An antibody Fv against a Gordonia DUF1330 protein

The binder covers a surface of a DUF1330 domain-containing protein from Gordonia sp. where helices lie beside strands, mixing acidic side chains with hydrophobic ones. All structures and changes in binding described here are computed predictions, with no measurement behind them.

Target: MELCCLIWATQGNAEGATEYEDEVLALLPDYGGEVVARAIGPGLDDMPHETQFLRLPDQQSLDAYLGDPRRLELNDQREELIERTIVYPVRVTGHR

Starting design: VH: QVQLQESGPGLVAPSQSLSITCTVSGFSLRAFEMNWVRQPPGKGLEWLGMISSDRDKDYNSALKSRLSISKDNSKSQVFLKMNSLHTDDTARYYCAREGELYQMYWGQGTTVTVSS VL: DIVLTQSPASLSASVGETVTITCRASGNIHGQLAWYQQKQGKSPQLLVYYNPFLADGVPSRFSGSGSGTQYSLKINSLQPDDFGSYYCQHYGDPTTFGGGTKLEIK

HC and LC mark the binder's heavy and light chains, each numbered sequentially, and residues without either label belong to the target. At the start, HC reaches the helical residues Q59, D63, L66 and L72 and the strand residues L3, V87 and Y88. LC lies mainly over Y88, P89 and V90, and also meets M1, D58 and Q59. Each step is compared with the reference, the best design so far.

1. What happens when HC D54I is combined with LC Y50T/D56Y? The result is a far poorer predicted binder, and the starting design stays. In the reference, HC D54 sits near the like-charged E79, LC Y50 rests on Y88 and P89, and LC D56 touches D58 and hydrogen-bonds to the Q59 backbone. The variant cannot be placed reliably on the target, so its contacts are unknown and no single substitution can be blamed.

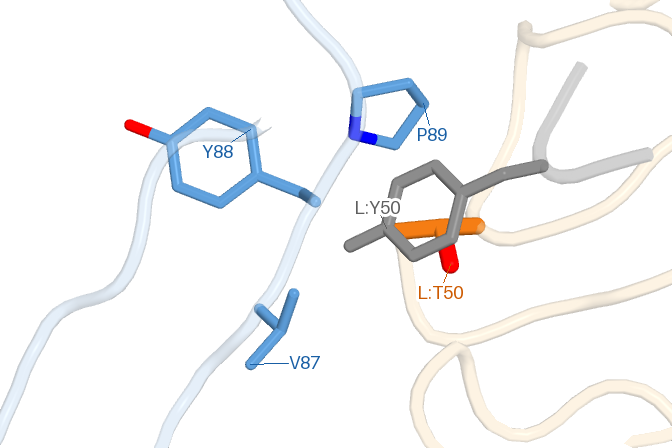
LC Y50T beside V87, Y88 and P89, with the old side chain gray, the new one orange and target residues blue. Dashes in these pictures mark polar contacts in a single prediction; the text follows the consensus of the predictions, so the two can differ.

2. How does HC G99N, in CDR-H3, fare? It scores above the starting design and becomes the reference. Glycine makes no lasting contact, whereas asparagine hydrogen-bonds to D63. An amide is a natural donor for a carboxylate, and this one probably reinforces a site already held by a salt bridge from HC R97.

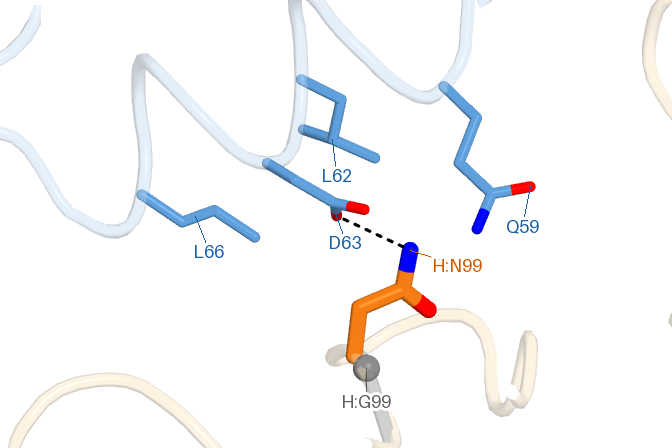
HC G99N with Q59, L62, D63 and L66.

3. What comes of HC E100M/L101V with LC F53V? Predicted binding is about the same, and the reference stands. Methionine adds T85 to the V87 contact of HC E100. Both valines reach less far: HC V101 keeps V87 but gives up L3, L62 and Y88, while LC V53 keeps P89 but loses V90. Gains and losses may cancel, though this step cannot separate them.

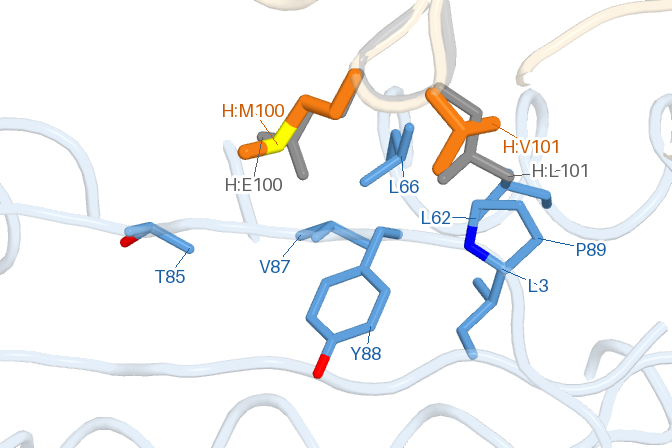
HC E100M/L101V among L3, L62, T85, V87 and Y88.

4. Does LC T95S, in CDR-L3, make a difference? The variant scores level with the reference and is not kept. Neither side chain steadily touches the target, so losing a methyl group here plausibly matters little. Elsewhere, HC L101 gains P89 and HC R30 loses its hydrogen bond to the L72 backbone.

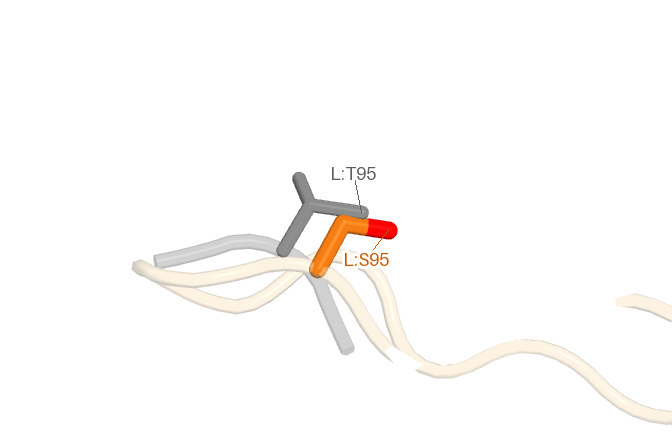
LC T95S, with no target residue close enough to be drawn.

5. And HC L101F/Q103R together with LC Y49W? This design scores far below the reference and is discarded. Beforehand, HC L101 nestles against L3, L62, V87 and Y88, HC Q103 hydrogen-bonds to Q59, and the framework residue LC Y49 lies on P89. No trustworthy complex emerges afterwards. All three replacements are larger, so crowding is a possible but unconfirmed cause.

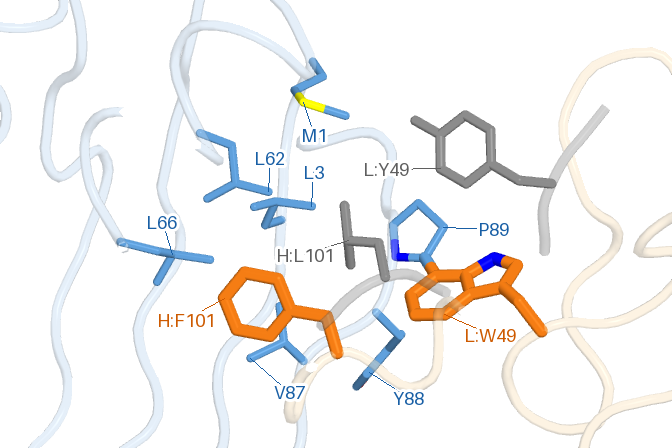
HC L101F and LC Y49W near M1, L3, V87, Y88 and P89.

6. What does LC F53L do in CDR-L2? It gives a poorer predicted binder, so phenylalanine stays. The ring spans P89 and V90, while leucine reaches only P89, and LC D56 also slips off D58. A broad, flat side chain seems to cover this patch better. Valine loses V90 too in step 3, where the accompanying substitutions may mask a cost.

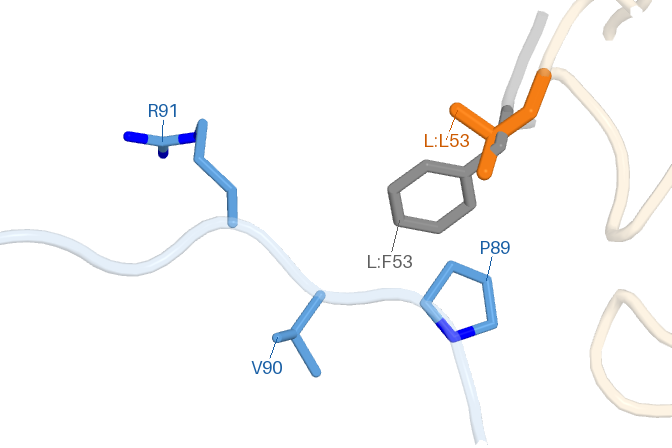
LC F53L beside P89, V90 and R91.

7. Where does HC Q103I lead? To a better predicted binder, which takes over as the reference. Glutamine touches and hydrogen-bonds to Q59, yet isoleucine has no steady target contact. The gain appears indirect: HC Y102 now lies against Q59 and hydrogen-bonds to D63, and the LC D56 backbone bonds to Q59. These may outweigh the packing lost between HC R97 and D63 and between HC L101 and L62.

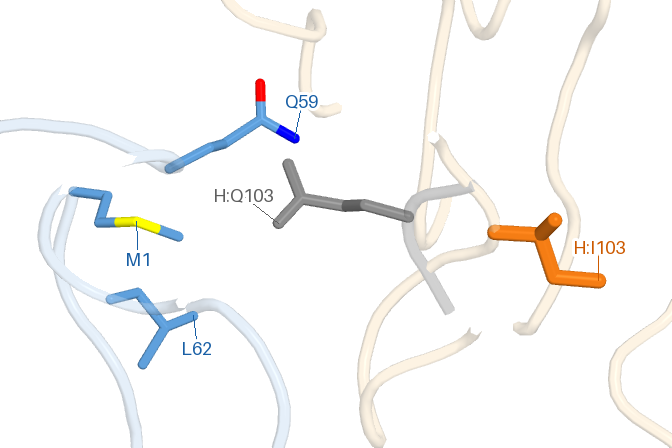
HC Q103I near M1, Q59 and L62.

8. What is the effect of HC D54N, in CDR-H2? Predicted binding hardly moves, and the substitution is left behind. Aspartate sits close to the negative E79, while the neutral asparagine only grazes it. Removing a like charge often helps, but this repulsion is apparently weak, perhaps because water screens it.

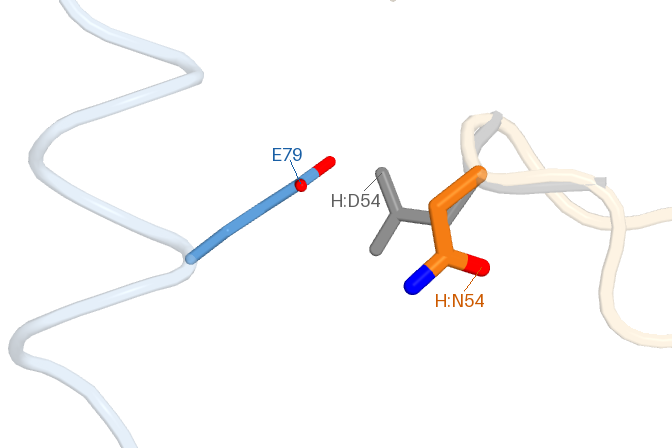
HC D54N opposite E79.

9. How about LC N51A, in CDR-L2? It scores below the reference, and asparagine is retained. Neither residue holds a target contact, so there is no direct explanation. HC Y102 lets go of Q59 and D63, and the LC D56 backbone loses Q59, although HC R97, HC L101 and HC I103 gain packing. The asparagine may help to shape its loop.

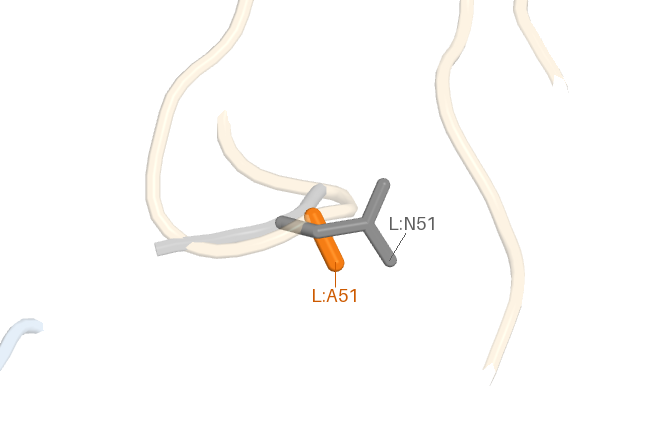
LC N51A, with no target residue near enough to appear.

10. What follows from HC E100F/Y102H plus LC D56T? The combination is a poorer predicted binder and is dropped. HC F100 extends the contact from V87 to L66 and T85. HC H102 hydrogen-bonds to Q59, where tyrosine bonds to D63. LC T56 only brushes Q59, giving up the aspartate's hydrogen bonds there and its contact with the like-charged D58. The polar losses may outweigh the new packing, but no substitution is isolated.

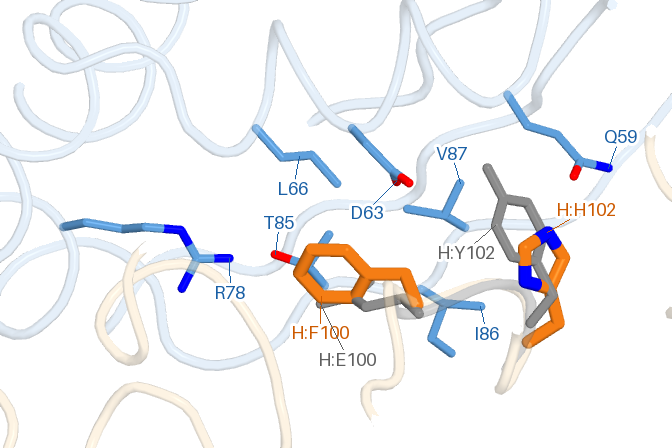
HC E100F/Y102H with Q59, D63, L66, T85 and V87.

11. What if CDR-H3 receives HC R97S? The design falls far below the reference in predicted binding, so arginine remains. Its long, positive side chain forms a salt bridge with D63, which the short, neutral serine cannot replace. HC Y102 also leaves Q59 and D63. New packing on L66, L62 and Q59 does not compensate, suggesting that the charge pair anchors the loop.

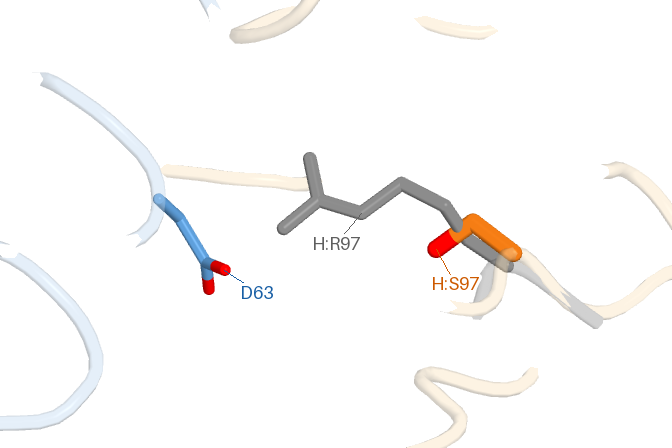
HC R97S facing D63.

12. How does HC D54E/E100Y/Y105F compare? It scores about the same as the reference, which is kept. HC E54 has no steady contact with E79, and HC F105 skims D63 just as tyrosine does. HC Y100 adds packing on L66 and T85 and a hydrogen bond to R78. Meanwhile HC Y102 switches its hydrogen bond from D63 to Q59, and LC D56 loses its packing on D58. Again, wider contact from HC position 100 comes without a net gain.

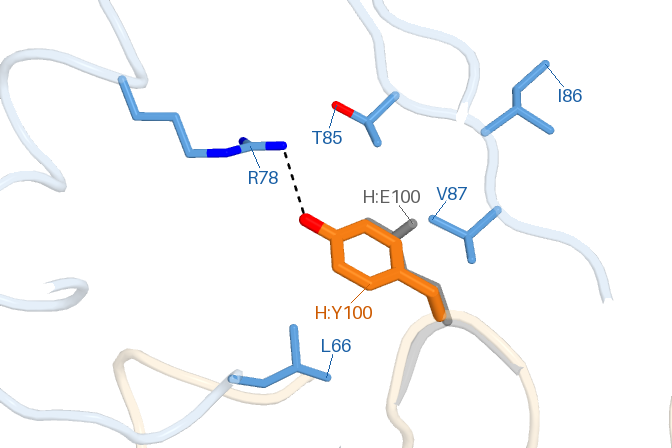
HC E100Y beside L66, R78, T85 and V87.

13. What does LC Y50N bring in CDR-L2? A far poorer predicted binder, and it is set aside. Tyrosine covers both Y88 and P89, while the small, polar asparagine retains only P89. HC Y102 also loses Q59 and D63, though other CDR-H3 residues gain packing. An aromatic face probably suits the target's neighbouring rings, and its loss may contribute to the result with threonine in step 1.

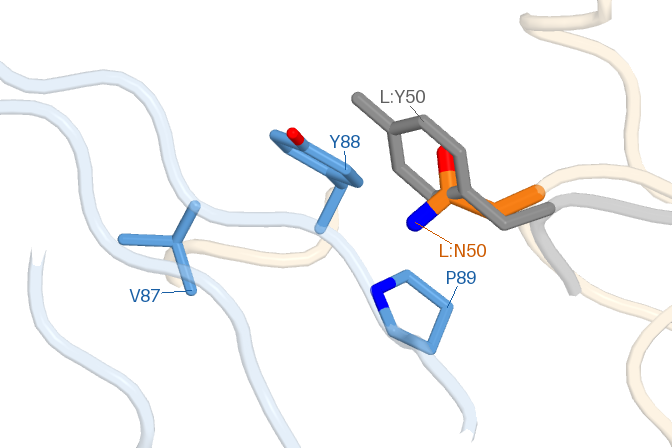
LC Y50N next to V87, Y88 and P89.

14. What about HC E98D/Y102N alongside LC T95S? This design scores above the reference and replaces it, carrying all three substitutions forward. HC N102 hydrogen-bonds to Q59, giving up tyrosine's packing there and its bond to D63. HC position 98 and LC position 95 have no steady target contact before or after. HC R97 regains packing on D63 and HC M104 settles against Q59, while LC D56 loosens its hold on Q59. Since LC T95S alone changes little in step 4, the CDR-H3 pair is the likelier cause, with neither member singled out.

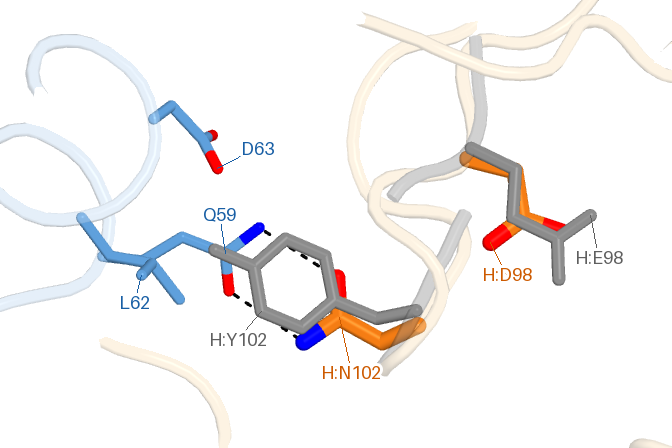
HC E98D/Y102N near Q59, L62 and D63.

15. How does HC S28T/A31L/E100G turn out? It is a much poorer predicted binder, leaving the reference in place. In CDR-H1, threonine grazes L72 as serine does, and leucine makes firmer contact with G67 and L72 than alanine. HC position 100 only brushes V87 either way. These contacts do not explain the drop, though glycine might loosen CDR-H3 or leucine might crowd the helix.

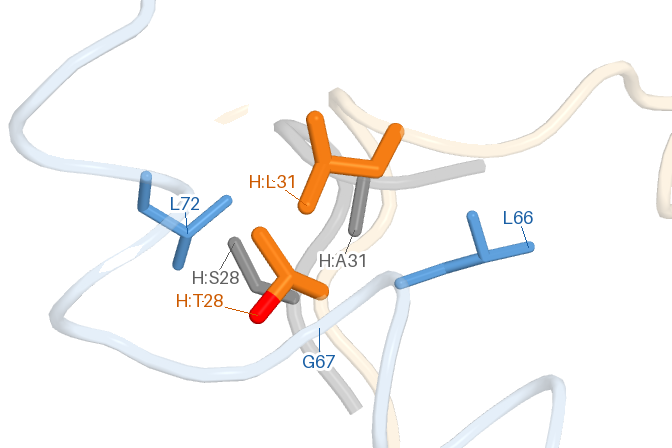
HC S28T/A31L beside L66, G67 and L72.

16. What results from HC F32Y/M104Q with LC Y49E? The variant scores well below the reference, by a large margin, and is not adopted. In the reference, HC F32 lies on D63 and L66, HC M104 on Q59, and LC Y49 on P89. The variant's position on the target is too uncertain to read. Each substitution makes a packing residue more polar, which could be costly, but their shares are unknown.

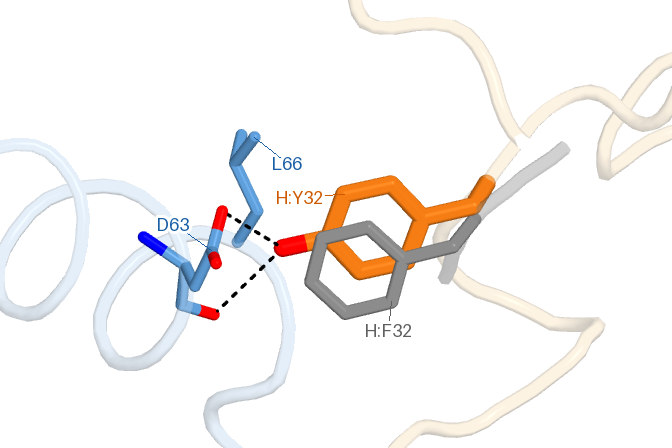
HC F32Y with D63 and L66.

17. And LC Y49R on its own? It makes a far poorer predicted binder, so tyrosine is kept. The ring rests on P89, whereas arginine touches M1 instead, and LC D56 loses its packing on D58. A flexible, charged side chain is probably a poor partner for proline. Tryptophan and glutamate here also appear in designs that score far lower, though only with other substitutions.

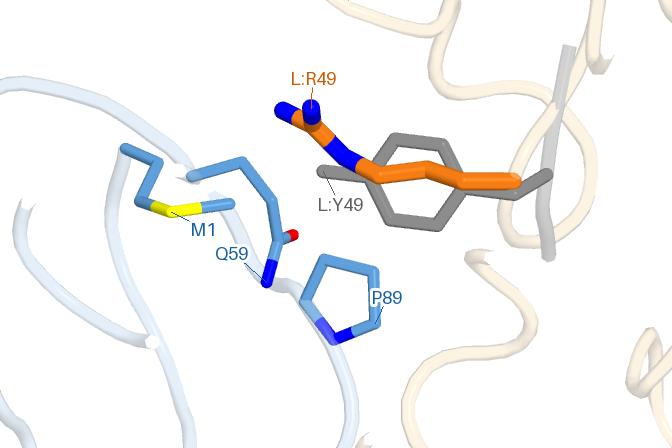
LC Y49R near M1, Q59 and P89.

The best design overall comes from step 14. It carries HC E98D/G99N/Y102N/Q103I and LC T95S, and it is a far better predicted binder than the start, with a confidently modelled interface.

Final design: VH: QVQLQESGPGLVAPSQSLSITCTVSGFSLRAFEMNWVRQPPGKGLEWLGMISSDRDKDYNSALKSRLSISKDNSKSQVFLKMNSLHTDDTARYYCARDNELNIMYWGQGTTVTVSS VL: DIVLTQSPASLSASVGETVTITCRASGNIHGQLAWYQQKQGKSPQLLVYYNPFLADGVPSRFSGSGSGTQYSLKINSLQPDDFGSYYCQHYGDPSTFGGGTKLEIK

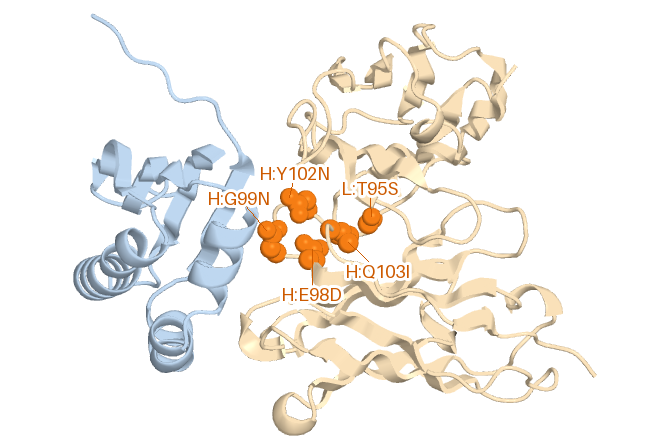
The final complex, with the target pale blue, the binder pale orange and side chains that differ from the start as orange spheres.

On the helical side, the predictions favor a positive charge and a hydrogen-bond donor for D63, supplied by HC R97 and HC N99. HC F32 covers D63 and L66, while HC N102, HC M104 and LC D56 surround Q59, though none of these four is tested alone. Isoleucine is favored over glutamine at HC position 103, apparently through its effect on neighbouring residues.

On the strand side, the predictions favor aromatic rings over Y88, P89 and V90: tyrosine at LC positions 49 and 50 and phenylalanine at LC position 53. HC L101 adds hydrophobic contact with L3, V87 and Y88.

The changes to avoid are removing the salt bridge to D63, trading those LC rings for smaller or charged side chains, and replacing LC N51 with alanine. Neutralizing HC D54 or enlarging HC position 100 shows no predicted benefit in the designs tried.